The target is a surface-adhesin protein E-like domain-containing protein from a Sphingomonas species.

Target sequence: MHSSKDCSMTRGQQMNNYLKKITSLLLIATVIPQPALATEWVQTASTDEGTVISVDKDTIVRNGSRVFAWEKWDYRLAPKNPKRTYIIEKDRREYDCSAGVSRLREALEYDANGNVLKSYSWVAGESSYRAAPPESVGAATFSAVCDGAGSPPPG

Starting minibinder: MSKIDRILDEQEKVLKEAAKEKELSDEELKEIITEKFKKINEKIGVEFDADIFKDSIDQFVKNIKYNEEMSDEEIVDLAIKFIQIELDFHLL

In silico complex, binder last:
């Protein structure tokens, strides 16, 4: 039985190259997102100047009392600010719902066309946990994330 | 001893200094961040204890990760962005 030695040497090298290509293609395929079907941004607050704050309830990630959620700060109806080149900011927060606190983890700045202009990230130890005072944007957003622990149940 | 050993020792020092991309001390960074934060507070007219974020600034500066591409200016901008978002989240 001679065929196994010759086949294993050549096949091993080709298979490693194909596996690397397959792995790369699978990673590319897994990062091709499903279109964001009906992402429901639920408004939590607005400011007198026209800024609207919303939470994406469809992408909340819950792990025990730790919850990750995206909030959107929408400035399209707010007065123009020459120091703000973006019109939408999406911030990702880590919530400790049992302790009543949250901390900032990511922020994305978008232009009017939906392009990401800039991104920021904070490692967990870089951002402090803090409780939001009553009647603040933070308190309303915390309540929507932690106390509205259900998206409205679908039928 | 050898000339080669001295050259390698000098290269190690240069590499350690290059890997240490932070040119400001932690206290200098805290001062810059705190000063910019105070100017933001004055500009928006919010009257609150400027020390409300002191622990957050201390924790940020202590734990900030540096890499070869992040300058002190970029670190300050990251801290200022954090403070601006948190100010809005907690005070609006």
């Amino acid at each position: 039985m001679h065929s196994s030695k010759d086949c294993s040497m050549t096949r091993g090298q080709q298979m490693n190259n194909y596996l690397k290509k397959i792995t790369s293609l699978l990673l590319i395929a897994t990062v091709i997102p499903q279109p964001a079907l009906a992402t429901e941004w639920v408004q939590t607050a607005s400011t007198d100047e026209g800024t609207v704050i919303s939470v994406d309830k469809d992408t909340i990630v819950r792990n025990g009392s730790r919850v990750f959620a995206w909030e959107k700060w929408d400035y399209r109806l707010a007065p123009k600010n020459p120091k703000r080149t973006y019109i939408i900011e999406k911030d990702r927060r880590e919530y400790d719902c049992s302790a009543g606190v949250s901390r900032l983890r990511e922020a994305l700045e978008y232009d009017a066309n939906g392009n990401v202009l800039k991104s920021y990230s904070w490692v967990a130890g870089e951002s402090s946990y803090r409780a939001a005072p009553p009647e603040s944007v933070g308190a309303a957003t915390f309540s929507a994330v932690c106390d509205g622990a259900g998206s409205p149940p679908p039928g | 001893m050898s000339k080669i050993d001295r050259i390698l020792d000098e290269q190690e020092k240069v590499l350690k200094e290059a890997a240490k991309e932070k040119e400001l001390s932690d206290e200098e960074l805290k001062e810059i961040i705190t000063e910019k934060f105070k100017k933001i507070n004055e500009k928006i007219g919010v009257e609150f204890d400027a020390d409300i974020f002191k622990d957050s600034i201390d924790q940020f500066v202590k734990n900030i990760k540096y890499n070869e591409e992040m300058s002190d200016e970029e670190i300050v901008d990251l801290a200022i962005k954090f403070i601006q978002i948190e100010l809005d989240f907690h005070l609006l």

All structures and binding changes here are computed predictions, not measurements.

## Step 1

Taken together, I64L, L78I, E86R and D88S appear to disfavor binding strongly in the model, so the starting design remains the template. The variant has no reliable pose. In the template's helix 4, L78 rests on target Y120 and W122, E86 forms a salt bridge with target R93, and D88 lies against target W73. I64, in helix 3, only grazes target E126. Facing R93 with another arginine is a plausible source of repulsion.

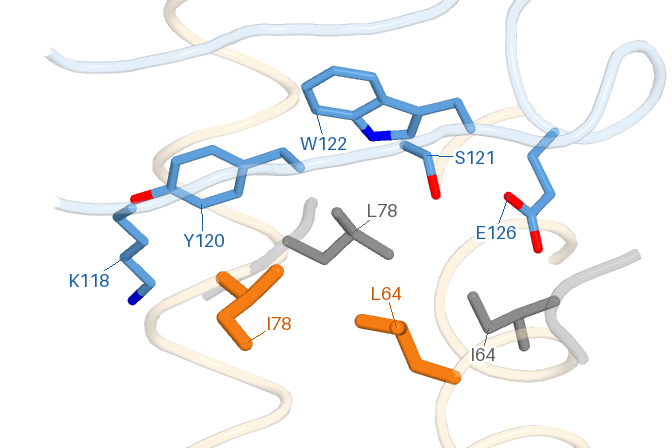
L78I and I64L overlaid on the template's pose near target Y120, W122 and E126, with old side chains gray, new ones orange and target residues blue. Only one of the repeated predictions is pictured each time, with dashes for its possible hydrogen bonds; only those that persist from model to model count as bonds in the text.

## Step 2

Per the model, combining Q59R, E86D, F89S and L92K probably impairs recognition severely, and no dependable pose emerges. The template's F89, in helix 4, sits among target E71, W73, R93, G138 and T141, a space serine is too small to fill. Aspartate shortens the reach toward target R93, and arginine replaces Q59's hydrogen-bonding amide beside target G125 and S128. L92, in the terminal loop, has only faint contacts to lose.

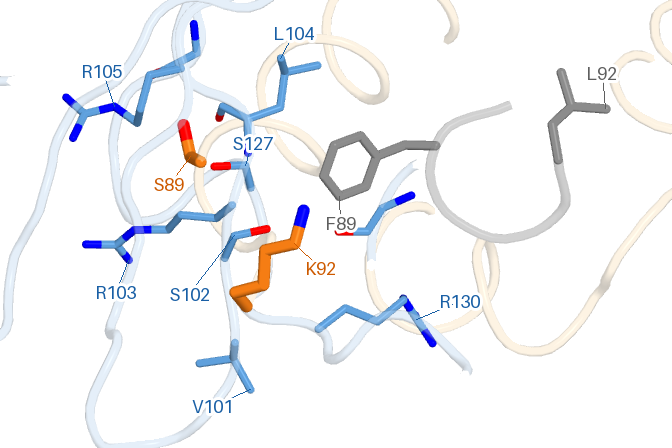
F89S and L92K overlaid on the template's pose, with target L104, W122, R130 and G138 among the residues drawn.

## Step 3

The binder with K43Q and F89D is predicted to underperform the template. D89 keeps the backbone hydrogen bond to target G138 but loses the ring's packing, and a new salt bridge from E86 to target R130 does not make up the difference. K43, in helix 2, only brushes target K83, so the missing ring is the likelier cause.

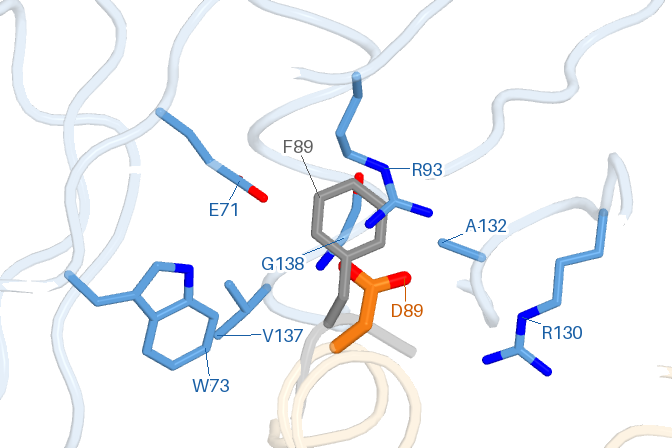
F89D among target E71, W73, R93 and G138.

## Step 4

If we introduce S56N and K81W, we see much tighter predicted binding, and this variant becomes the template. In helix 3, S56 hydrogen-bonds to target R130, while N56 has no lasting contact. In helix 4, K81's salt bridges to target E89 and E109 become hydrogen bonds from W81, whose broad ring lies along the target strands at A107, E109 and K118 to Y120.

The pose also shifts. E12 gains a salt bridge to target K83, and D51 and I52 engage target R130 through backbone and packing respectively. The gain may come from this reseating as much as from either new side chain.

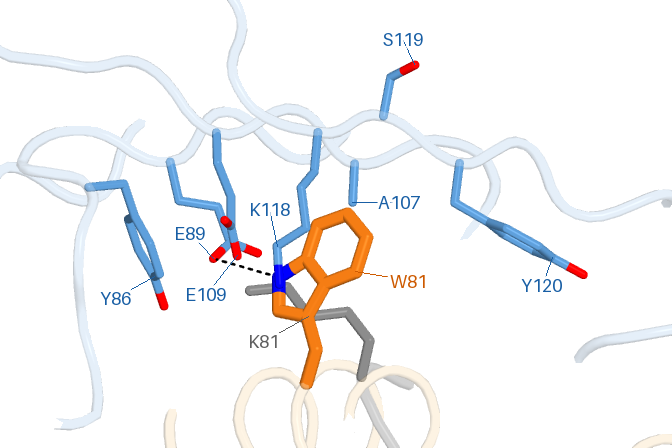
K81W beside target E89, E109, K118 and Y120.

## Step 5

Next come D51N and H90F, which hurt predicted binding badly. In helix 3, position 51 loses its backbone hydrogen bond to target R130. Asparagine has the same backbone, so the effect is presumably indirect, perhaps through lost attraction to the arginine. At the end of helix 4, F90 keeps histidine's packing on target A132 and P133 and adds R130, yet the pair still fails to pay off.

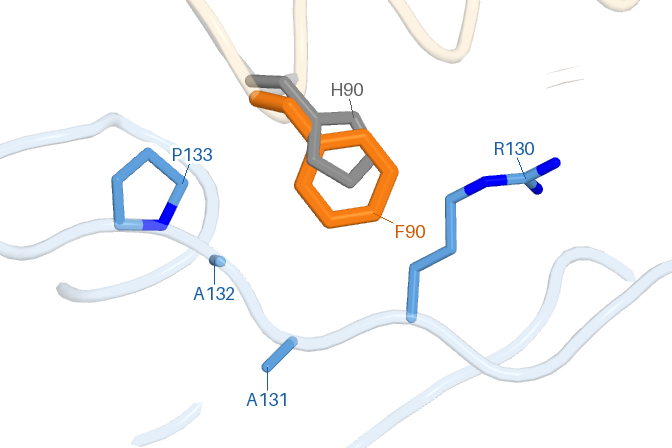
H90F near target R130, A132 and P133.

## Step 6

Against the template, D9N, E74D, W81K and H90F are predicted to leave a far poorer binder. In helix 1, N9 still touches target K83 but cannot form D9's salt bridge. K81 recovers its salt bridges to target E89 and E109, F90 covers target R130 to P133, and position 74 stays off the interface. The pose shifts, breaking the hydrogen bonds from D51 to target R130 and from D55 to the target S128 backbone. H90F recurs from step 5, making it suspect without isolating it.

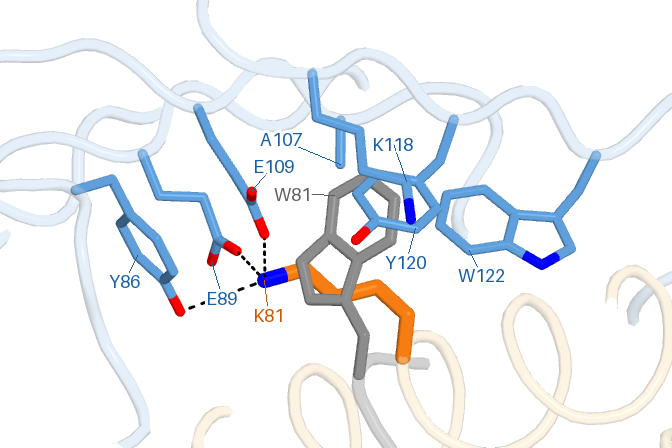
W81K near target Y86, E89, E109 and Y120.

## Step 7

As a pair, D51S and Q59K appear strongly unfavorable to modelled binding. Like asparagine, serine at 51 loses the link to target R130. In helix 3, K59 trades glutamine's hydrogen bond to target Y120 for contacts with target G125 and E126. The binder moves, and E12 and D55 lose their holds on target K83 and the S128 backbone. Removing an acid and adding a base may suit this arginine-bearing patch poorly.

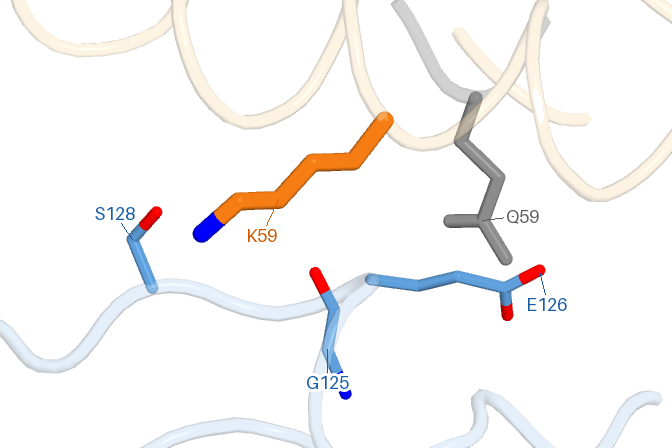
Q59K near target G125, E126 and S128, with the old binder overlaid on the new pose.

## Step 8

According to the model, I52M, E86L, F89W and H90L probably weaken recognition greatly. Leucine at 86 cannot form the salt bridge with target R93. The bulkier W89 keeps the backbone bond to target G138 but exchanges packing on target E71 and T141 for W73 and A131. L90 retains only target P133, and M52 meets target R130 by a backbone hydrogen bond instead of packing. Added hydrophobicity does not seem to replace a matched charge and shape.

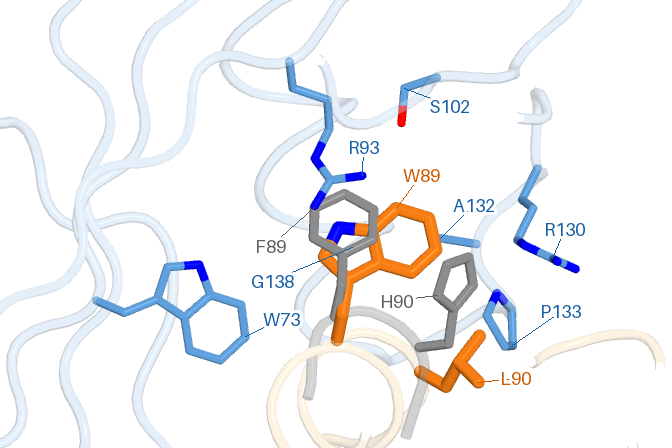
F89W and H90L near target W73, R93, A132 and P133.

## Step 9

The binder with I52L, D55E, W81E and F89W is expected to fall far short of the template. E81 puts a negative charge next to target E89 and E109, a likely repulsion. In helix 3, L52 leaves target R130 and E55 leaves target S127 and S128. W89 keeps most of phenylalanine's contacts, but the pose shifts and helix 1 loses its salt bridges to target K83.

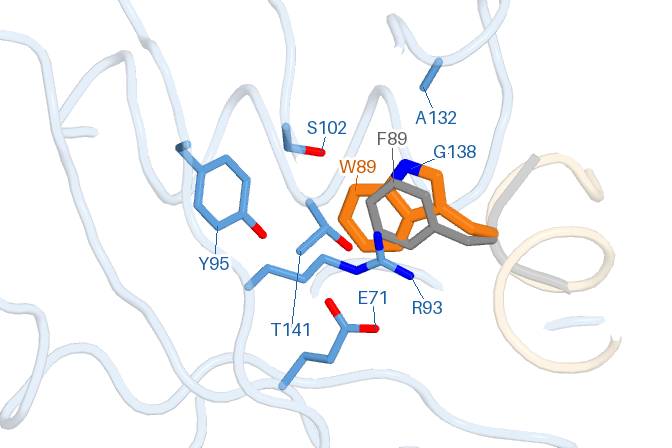
F89W among target E71, R93, Y95 and T141.

## Step 10

With D5H, D9R, I52Q and D88T, the prediction is much looser binding and no trustworthy pose. The template's helix 1 holds a target loop, with D5 hydrogen-bonded to target N81 and D9 paired with target K83, so arginine at 9 would likely repel. The mutations also replace I52's nonpolar chain against target R130 and D88's carboxylate, which hydrogen-bonds to target Y75.

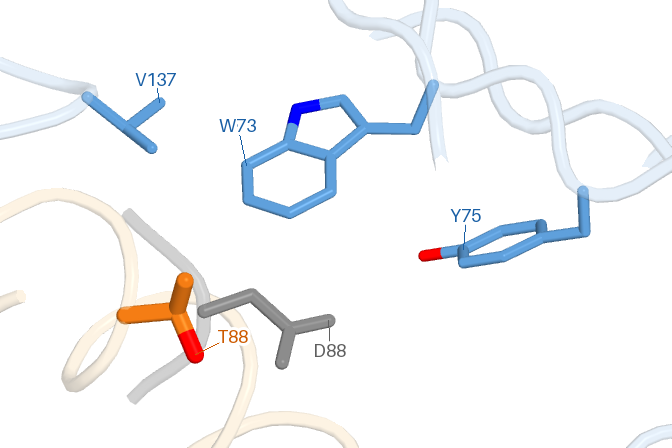
D88T near target W73, Y75 and V137.

## Step 11

Consider K54E and E86R. They do heavy damage to predicted binding, and the model cannot place the binder with confidence. K54, in helix 3, has no stable target contact, whereas E86 pairs with target R93 and packs against target L104. As in step 1, charge reversal at 86 is the natural suspect, though an indirect effect of K54E is possible.

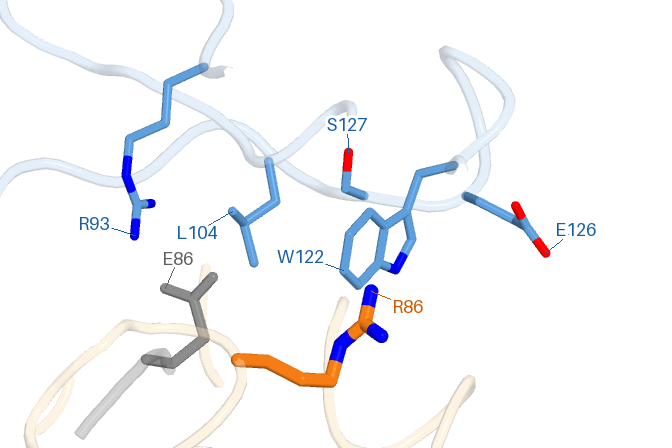
E86R overlaid on the template's pose near target R93 and L104.

## Step 12

Relative to the template, E12R, D55E, Q84R and L92I are predicted to give a much weaker binder. R12 loses the salt bridge to target K83. The longer E55 still hydrogen-bonds to target S128 but lets go of its backbone and of target S127. In helix 4, R84 keeps the bond to target Y86 and adds salt bridges to target E89 and E109, while I92 moves from target T47 to V137. The losses apparently outweigh the new charge pairs.

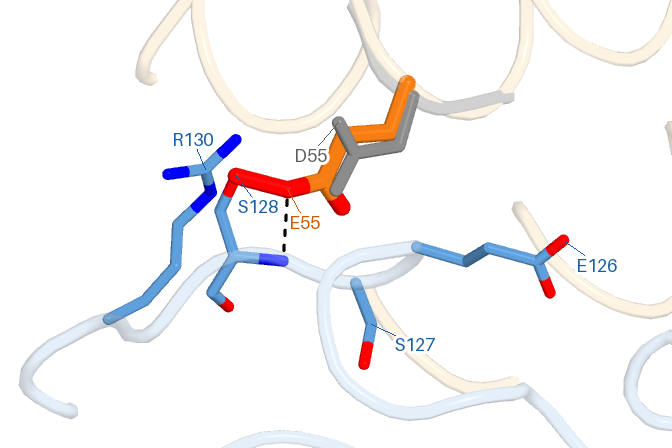
D55E near target S127 and S128, with the old binder overlaid on the new pose.

## Step 13

Together, I52Q and F82Y appear to disfavor computed binding. In helix 4, F82 packs against target Y120 and W122. Y82 keeps W122, reaches target L104 and S127, and hydrogen-bonds to the target S128 backbone. Q52 swaps packing on target R130 for a backbone hydrogen bond. The accompanying shift separates E12 from target K83 and D51 from target R130, which may cancel any local gain.

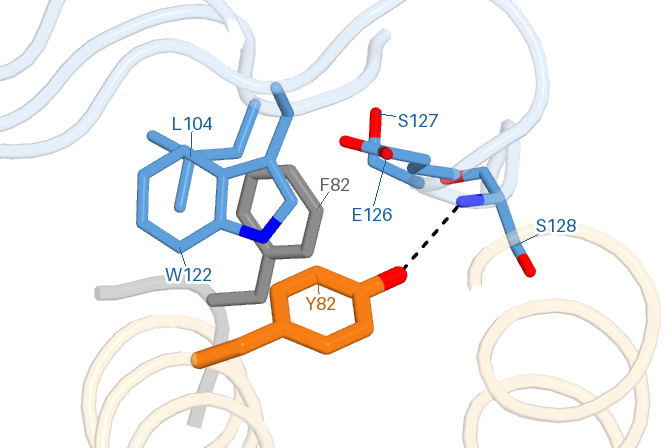
F82Y near target L104, W122, S127 and S128, with the old binder overlaid on the new pose.

## Step 14

Per the model, E12D, D51N, Q84N and F89L probably impair recognition sharply, leaving the pose uncertain. E12D and Q84N keep their chemistry but shorten the reach to target K83 and Y86. D51N again removes the charge near target R130, and leucine lacks the flat ring that fits between target E71, R93 and T141. Their separate costs cannot be told apart.

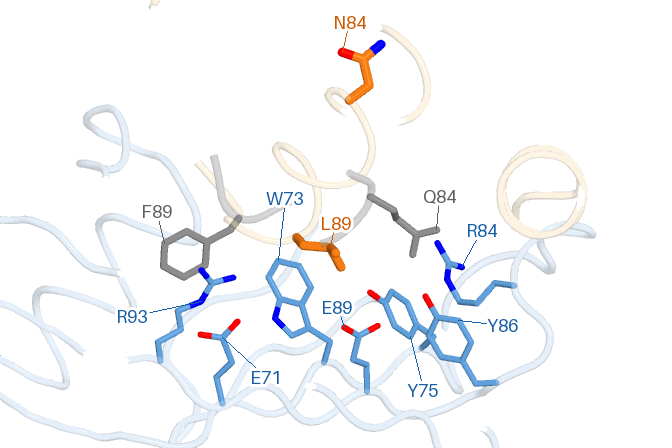
F89L and Q84N overlaid on the template's pose near target E71, Y86, E89 and R93.

## Step 15

The binder with I52Q and K54R is predicted to trail the template by a wide margin. Q52 only skims target R130, and position 54 stays out of contact. D51 loses its bond to R130, and D9 and E12 lose target K83. Isoleucine may help seat helix 3, but these local changes do not readily explain the losses in helix 1.

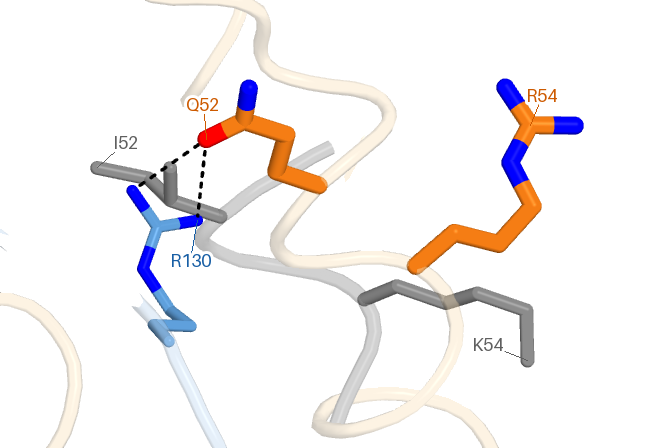
I52Q and K54R with target R130, the old binder overlaid on the new pose.

## Step 16

If we introduce I7V, W81K, F82Q and D88N, we see tighter predicted binding, and the mutations are carried forward. K81 again forms salt bridges with target E89 and E109 and hydrogen-bonds to target Y86. Q82 still packs on target W122 and now hydrogen-bonds to it and to the target E126 backbone, so an amide seems to suit this junction of strand and loop. N88 stays on target W73 but loses the bond to target Y75, and position 7, in helix 1, makes no steady contact.

Nearby, Q59 turns to target E126 and D77 pairs with target K118. W81K also appears in step 6, with the opposite outcome, so the credit belongs to the combination.

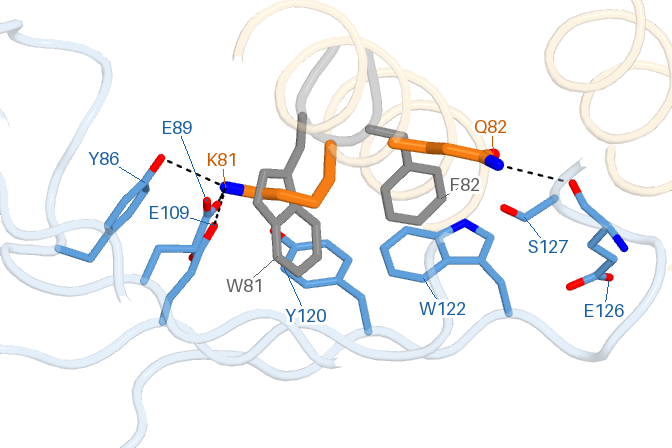
W81K and F82Q near target E89, E109, W122 and E126.

## What the predictions favor

The best design is that of step 16, which differs from the start by I7V, S56N, F82Q and D88N. It is predicted to bind far better than the start, with a confidently modelled interface.

Final sequence: MSKIDRVLDEQEKVLKEAAKEKELSDEELKEIITEKFKKINEKIGVEFDADIFKDNIDQFVKNIKYNEEMSDEEIVDLAIKQIQIELNFHLL

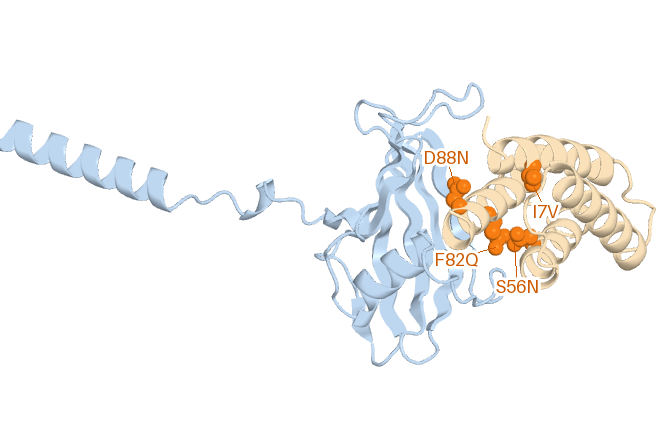
The final complex, with the target pale blue, the binder pale orange and side chains that differ from the start as orange spheres.

Every step changes several residues, so these preferences are inferences. The binder's helix 4 carries most of the interface. The predictions favor phenylalanine at 89 beside target R93 and G138, glutamate at 86 for target R93, and histidine at 90 against target A132 and P133. Position 81 accepts lysine or tryptophan, both hydrogen-bond donors for target E89 and E109. Glutamine fits at 82 and 84, asparagine is tolerated at 88, and L78 and I85 supply nonpolar packing on the target's strands.

On the flanks, the predictions favor D51, I52 and the short acid D55 along the target loop from S128 to R130, with Q59 toward target E126. Acids at 9 and 12 suit target K83.

They disfavor positive charge at binder positions 9, 12 or 86, negative charge at 81, and the replacements tried at 51, 52, 89 or 90. A new local contact tends to be a poor trade when it loosens the hold on target K83 or R130.